# Substitutions in a minibinder against a Legionellaceae aromatic compounds catabolism protein

The target was an aromatic compounds catabolism protein from Legionellaceae.

Target sequence: MTLFKRFKYFLWYFGTFQVPLIGHLRPKLLVLNDDQIVMKIPLRRRSRNHLNSMYFGALAVGADVAGGLHAFYYANKEKLNLSLVFKSFHAEFLRRPESDVFFVCDSGKEVRAALFESKESGERVNKKVAIDAFVNYPEKPEKIAEFILELSVRVK

Starting minibinder sequence: EDELYAYAKHKLKKEVRFFNENFPNLSDKEFVEIMRKGLEFLKENGDYEGIDYELAADVEEDLEQ

Structure prediction before any mutation:
């Protein structure tokens, strides 16, 4: 089974049985490799605000998942015992999204480096990763939000 | 409501905890079996909105491997 398929299953299971708020939004994993994650949250009644745009809480969930998934990806790939918490979260909302939103995080290698730094030192390592959110991705991407998620990782 | 249903919910919670604690070290077979059990739980309790049918088809295919 590919790591992409494993994490497609993981996302469904996690959102269905562990964090129902995530599962309620019906996230779809589109890209997962060593460098990049792309995830979609569809604009539906369940994710929409009173102005027919995606609710900012749904955007925060999308950024949360997209920003954190590489930690689990590399923990699985490298057989590491990971402790992950989020230390800080910053958001800039640029435009109201009126269609499906795509969350892109290109920080895979930086996350991997943080995990191995923690493993070698035995200490908790903090790492800020950037997530960009787009509509009409990838054909005519328009950025609608930017996020910084600070991961705090410890490898045992 | 009844003891059978309460027992089923309790049993699933243990499976979820096992998944959480062992995720990086699960074999593909163990992983797929956990997905199958999750799908069966939804079906048995009539939670058809929770079922991802494309994923369910993938899980059935993987079980044949």

All structures and effects on binding were computed predictions, not measurements.

## V16F+P24V

In the predictions, V16F+P24V looked like neither a better nor a worse binder than its parent, the starting design. In binder helix 1, Phe16 kept valine's contact with target Tyr13 but traded target Gln18 for Phe17. Val24 settled against target Ala75 and Asn76, which proline had only grazed. The rearranged packing brought no net benefit, and the parent was retained.

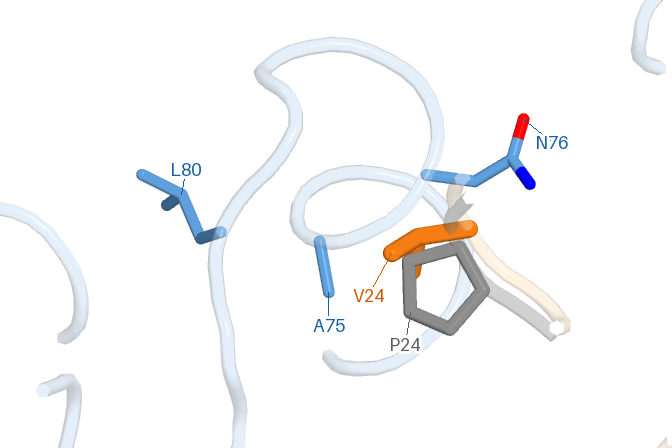
P24V beside target Ala75, Asn76 and Leu80, with the old side chain gray, the new one orange and target residues blue. Only one of the repeated predictions is pictured each time, with dashes for its possible hydrogen bonds; the discussion ignores those that don't recur across predictions.

## E49I+D58H+V59Q

Swapping in E49I+D58H+V59Q was predicted to leave a far weaker binder. In the parent, loop residue Glu49 made a backbone hydrogen bond with target Arg26, while Asp58 and Val59 in helix 3 lay against target Tyr9. The variant could not be placed reliably. Removing acids near target Arg26 and Lys5 may have hurt, as may putting a polar glutamine against the tyrosine.

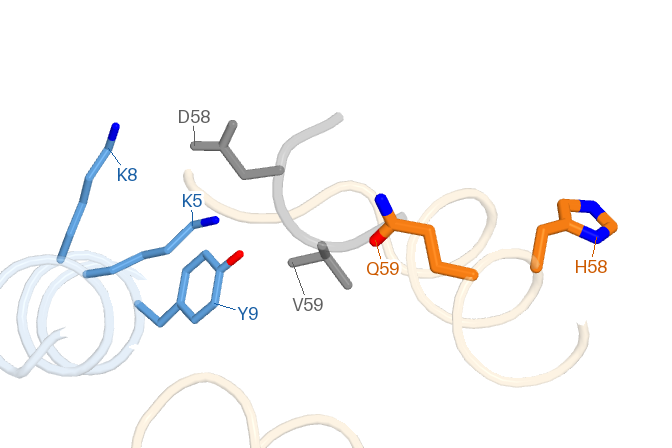
D58H and V59Q, laid onto the parent's pose, with target Lys5, Lys8 and Tyr9.

## N25S

N25S was computed to be binding-neutral. Asn25, at the end of binder helix 1, only brushed target Lys79, and serine made no lasting contact, so there was apparently little to lose.

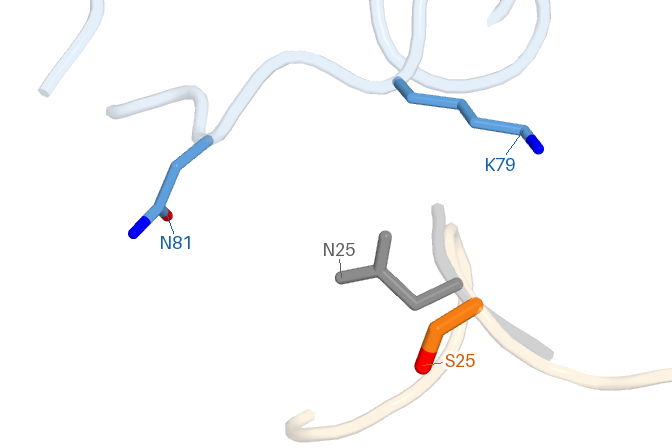
N25S near target Lys79 and Asn81.

## F23W

The modelled F23W variant looked like a better binder than the parent. In helix 1, Trp23 kept phenylalanine's packing against target Phe7, Phe10 and Asn76, while the position's backbone hydrogen bond moved from target Asn76 to Arg6. The larger indole ring probably filled this aromatic patch more fully. This variant became the parent.

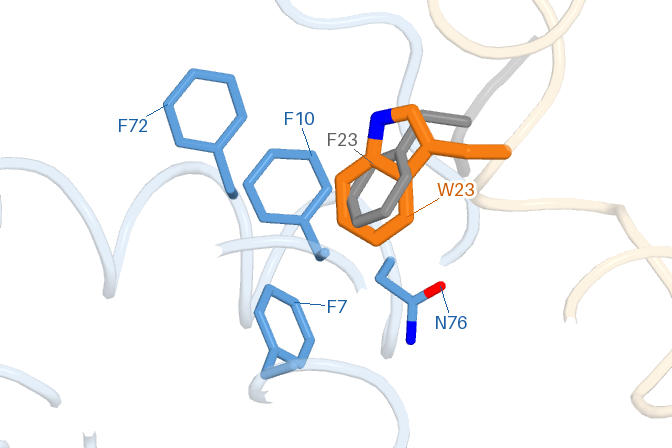
F23W with target Phe7, Phe10, Phe72 and Asn76.

## P24K+D62E

Introducing P24K+D62E was expected to leave an equally good binder. Lys24 kept proline's contacts, reached target Ala75 and hydrogen-bonded to the backbone of target Leu80. In helix 3, Glu62 preserved the salt bridge to target Lys5, but binder positions 58, 59 and 62 all lost hydrogen bonds to target Tyr9. Gains and losses may have cancelled, and the parent stayed.

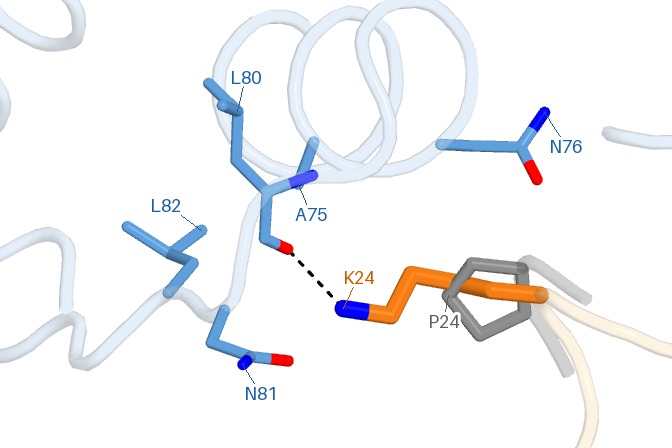
P24K with target Ala75, Asn76, Leu80, Asn81 and Leu82.

## M35Y

M35Y was a large predicted loss for binding. Met35, in binder helix 2, had nestled among target Tyr9, Trp12 and Tyr13, and with tyrosine there no dependable pose emerged. A flexible methionine can bend between aromatic rings, whereas a rigid, wider tyrosine probably could not fit.

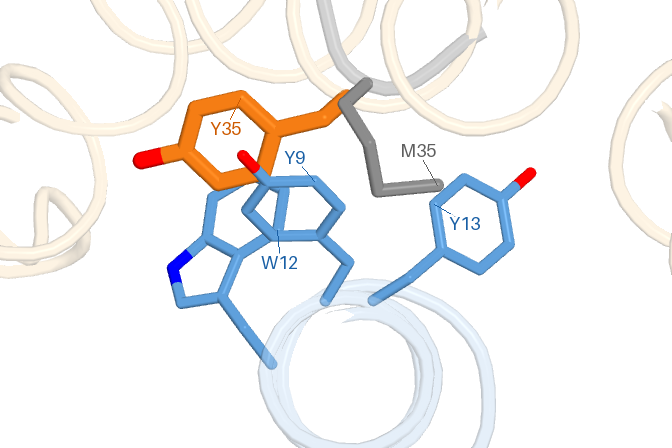
M35Y with target Tyr9, Trp12 and Tyr13.

## P24K+D58E

As modelled, P24K+D58E looked no better and no worse than the parent, which was kept. Lys24 again reached target Ala75 and Leu80. Glu58 exchanged packing against target Lys5 for a salt bridge with target Lys8. Binder Glu54 also paired with target Lys28, while binder Gly50 lost its backbone hydrogen bond to target Trp12. Salt bridges compete with water, which may explain why the new ones brought no net gain.

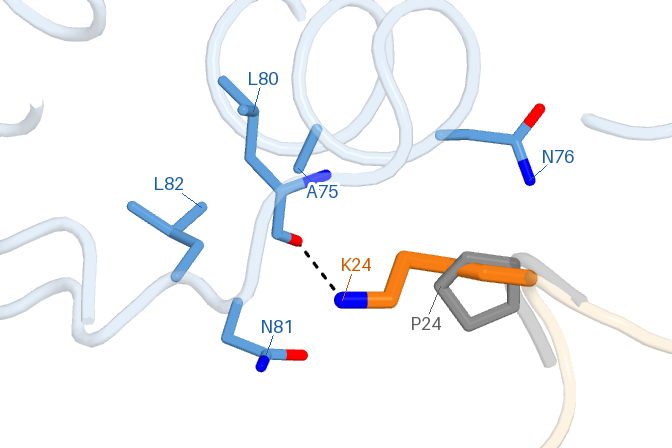
P24K alongside target Ala75, Asn76, Leu80, Asn81 and Leu82.

## V16A+L26I+D58G

Swapping in V16A+L26I+D58G gave a far weaker predicted binder. Ala16 still touched target Tyr13 but lost valine's contacts with target Phe17 and Gln18. Gly58 gave up packing against target Lys5 and Tyr9, while loop residue Ile26 kept the backbone hydrogen bond to target Arg6. Lost packing and glycine's tendency to loosen a helix were plausible causes, though neither was isolated.

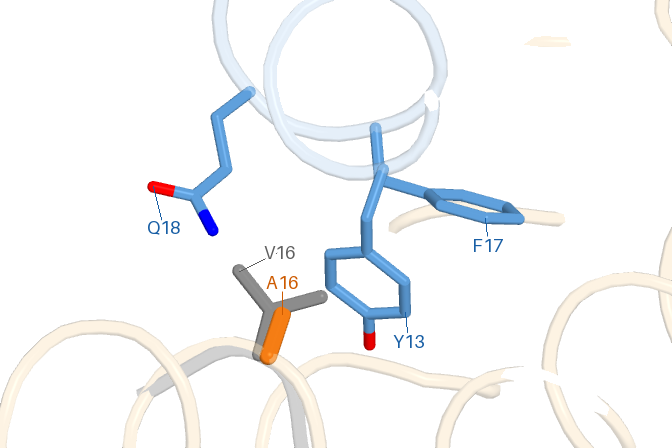
V16A with target Tyr13, Phe17 and Gln18.

## F19Y+E49G+G50S

F19Y+E49G+G50S was a computed loss for binding. In helix 1, Phe19 had spanned target Phe10 and Tyr13, but Tyr19 held only the latter, and binder Val16 lost target Gln18. Gly49 and Ser50 retained the loop's backbone hydrogen bonds to target Arg26 and Trp12. The visible damage lay in helix 1, though the loop substitutions could have contributed.

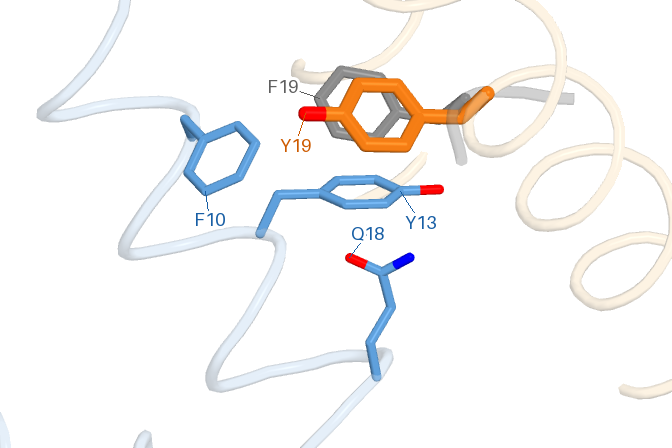
F19Y with target Phe10, Tyr13 and Gln18.

## L39S+E49K

The L39S+E49K variant looked like a much worse binder than the parent in the predictions. Leu39 in helix 2 had rested on target Trp12, which the small, polar serine hardly reached. Lys49 lost the backbone hydrogen bond to target Arg26, and binder Gly50 lost its own to Trp12. Uncovering the tryptophan and bringing a positive charge near target arginines could both have been costly.

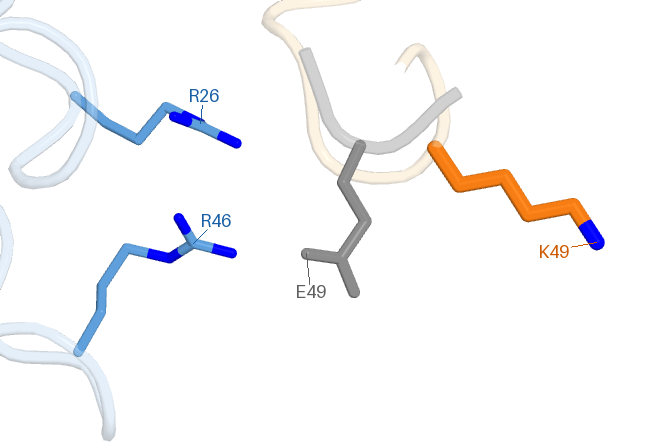
E49K near target Arg26 and Arg46.

## P24K+G50Y

Introducing P24K+G50Y was predicted to leave a stronger binder. Tyr50 kept glycine's backbone hydrogen bond to target Trp12, laid its ring against target Thr16, Pro20, Gly23 and His24, and hydrogen-bonded to the Pro20 backbone. Binder Glu49 gained a hydrogen bond to target His24, and binder Glu54 a salt bridge to target Lys28.

Lys24 repeated the contacts it had made in two neutral variants. That hinted that the newly covered surface mattered, although G50Y was never tested alone. Both substitutions were carried forward.

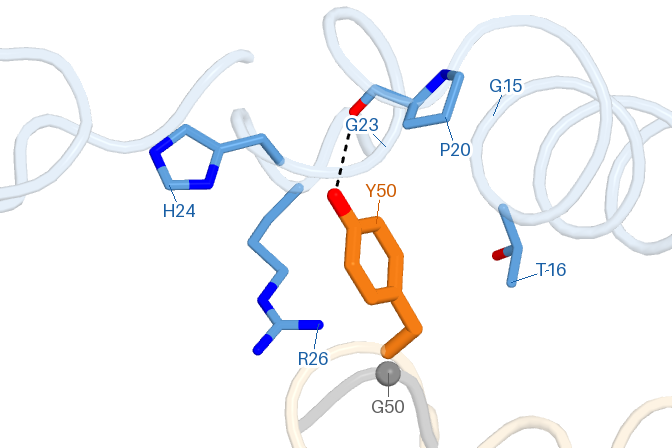
G50Y with target Gly15, Thr16, Pro20, Gly23, His24 and Arg26.

## N25Y

N25Y was binding-neutral in the predictions and was not kept. Where Asn25 had grazed target Lys79, the larger tyrosine found no steady partner. The salt bridge from binder Glu54 to target Lys28 disappeared without evident cost, suggesting that it contributed little.

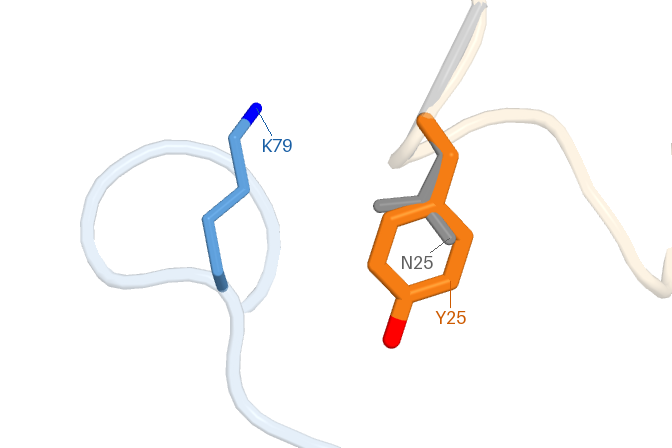
N25Y near target Lys79.

## F31W

The modelled F31W variant looked like a worse binder than the parent. In helix 2, Trp31 kept phenylalanine's contacts with target Met1, Arg6, Tyr9 and Phe10 and added a hydrogen bond to the Arg6 backbone. However, binder Trp23 lost its backbone hydrogen bond with that arginine, and binder Glu54 lost its salt bridge. The bigger ring may have crowded a site shared with Trp23.

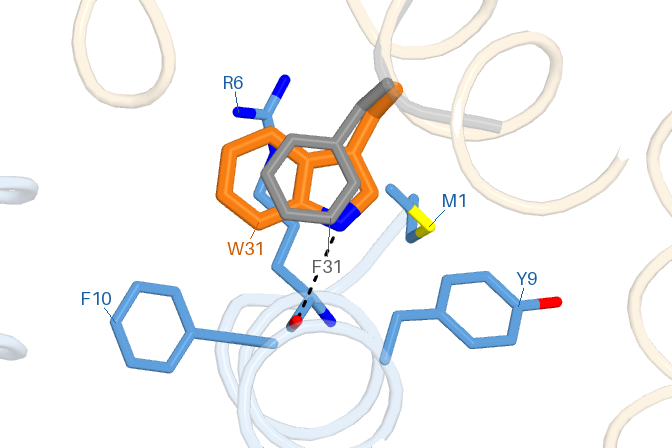
F31W with target Met1, Arg6, Tyr9 and Phe10.

## N25Y+L39F

Swapping in N25Y+L39F left predicted binding about the same, and the parent stood. Tyr25 only skimmed target Lys79 and Asn81, while Phe39 took over leucine's contact with target Trp12. Position 39 appeared to accept either large hydrophobic side chain.

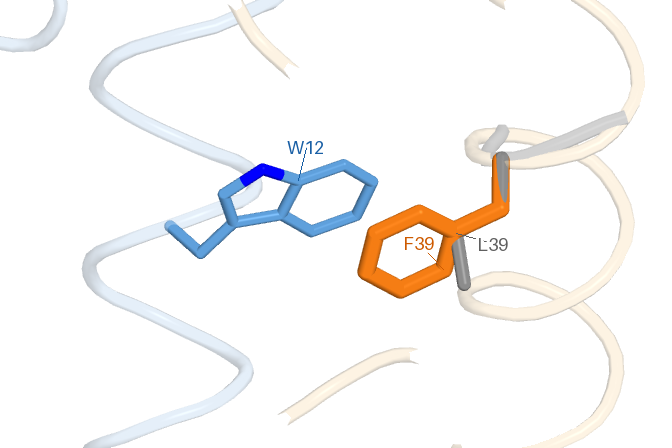
L39F with target Trp12.

## F19L+N25S+D52L

F19L+N25S+D52L was a large computed loss for binding, with no trustworthy placement on the target. In the parent, Phe19 lay against target Phe10 and Tyr13, and loop residue Asp52 just brushed target Trp12. Since N25S had been neutral alone, suspicion fell on losing the aromatic ring, the loop's acid, or both.

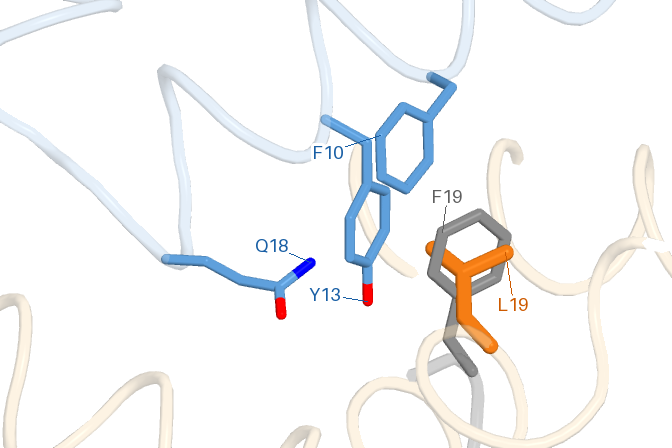
F19L with target Phe10, Tyr13 and Gln18.

## F19Y

The F19Y variant looked like a poorer binder than the parent when modelled. Tyr19 again kept target Tyr13 and lost target Phe10. Binder Phe31 also parted from target Met1, and binder Glu54 from target Lys28. A single added hydroxyl was enough, probably because this aromatic cluster offered it neither room nor a hydrogen-bond partner.

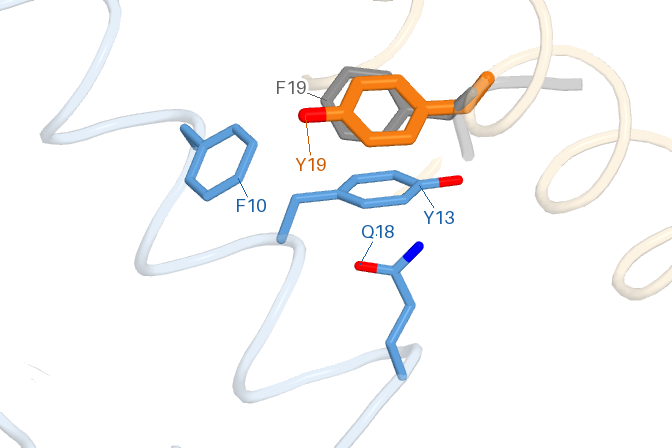
F19Y alongside target Phe10, Tyr13 and Gln18.

## F41G

Introducing F41G was expected to leave a weaker binder. Phe41 in helix 2 had only a glancing contact with target Phe17, and glycine had none. Further away, binder Tyr50 lost its packing and hydrogen bond with target Pro20, and binder Glu49 its hydrogen bond to target His24. Phe41 may therefore have supported the helix and the loop that followed it.

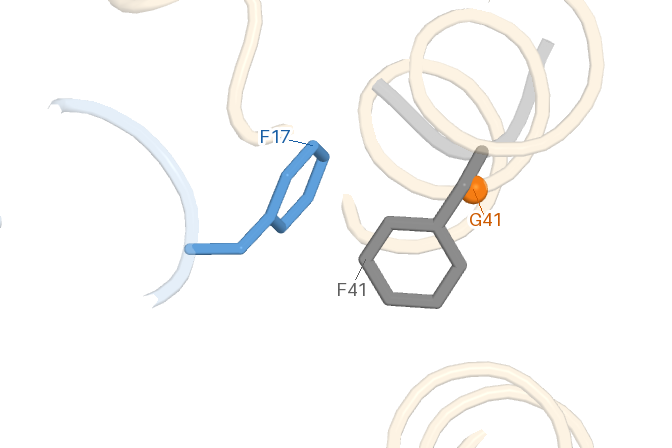
F41G near target Phe17.

## F18Y+N20F+L55I

F18Y+N20F+L55I was a predicted gain for binding. In helix 1, Asn20 had scarcely reached target Gln18, whereas Phe20 packed against target Phe10, Tyr13, Phe14 and Gln18. In helix 3, Ile55 added target Lys8 to leucine's contacts with target Tyr9 and Trp12. Binder position 18 made no steady contact before or after.

Broader nonpolar packing may have outweighed two losses, the backbone hydrogen bond from binder Trp23 to target Arg6 and the contact of binder Phe31 with target Phe10. No substitution was isolated, and all three passed into the parent.

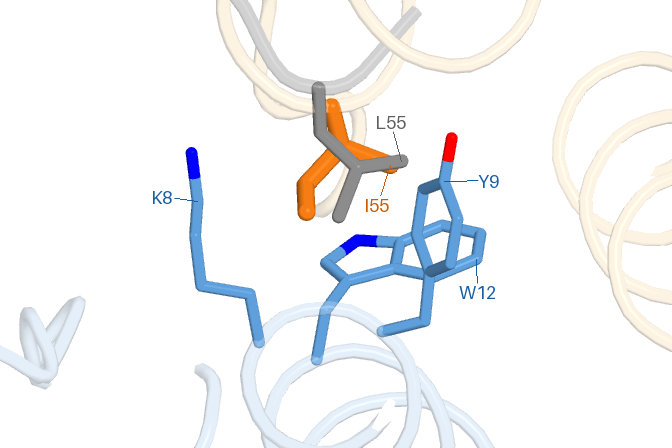
L55I with target Lys8, Tyr9 and Trp12.

## F19M+D28E+Y50F

In the predictions, F19M+D28E+Y50F looked like a far worse binder than the parent. Met19 lost target Phe10, and neighboring Phe20 lost target Tyr13 and Gln18. In helix 2, Glu28 still held target Met1 but lacked aspartate's salt bridge to target Arg6. Phe50, with no hydroxyl, lost the hydrogen bond to target Pro20 and the contact with target His24. Each seemingly conservative substitution removed an interaction, and their shares could not be separated.

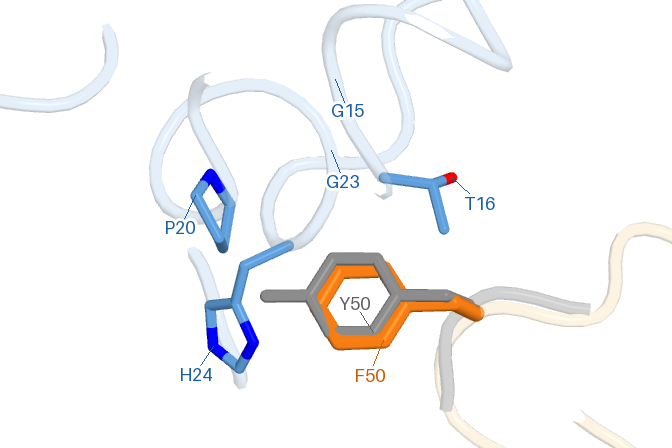
Y50F with target Gly15, Thr16, Pro20, Gly23 and His24.

## F18Y+N20F+F23W+P24K+G50Y+L55I

The best design combined these six substitutions. It was predicted to bind far better than the starting design, with a confidently modelled interface.

Final sequence: EDELYAYAKHKLKKEVRYFFENWKNLSDKEFVEIMRKGLEFLKENGDYEYIDYEIAADVEEDLEQ

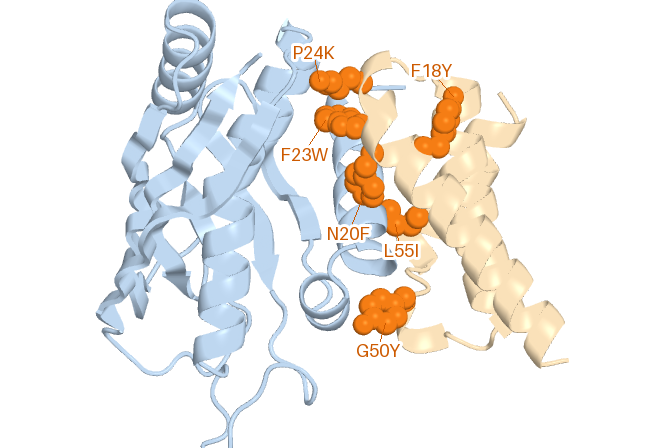
The whole final complex, with the target pale blue, the binder pale orange and side chains that differ from the start as orange spheres.

## What this target wants from a binder

The predictions favored closely fitted nonpolar side chains along the target's aromatic stretch from Phe7 to Phe17. On the binder, that meant tryptophan at 23, phenylalanine at 19 and 31, methionine at 35, and leucine or phenylalanine at 39. Valine or phenylalanine served at 16, and the best design added Phe20 and Ile55. Extra bulk helped at 23 but was disfavored at 19, 31 and 35.

Around this core, the favored design reached target Pro20 and His24 with the ring and hydroxyl of binder Tyr50. It also kept acids at binder positions 28, 49, 58 and 62, opposite target Arg6, Arg46, Lys8 and Lys5, respectively. Binder positions 24 and 25 tolerated varied side chains.

The predictions argued directly against tyrosine at 19 or 35, tryptophan at 31 and glycine at 41. Small residues at 16, 39 or 58 and replacements of Glu49 also fared poorly, though they were tested only in combinations. Extra hydrogen bonds or salt bridges did not reliably improve predicted binding, whereas every improved variant placed a larger aromatic side chain against the target.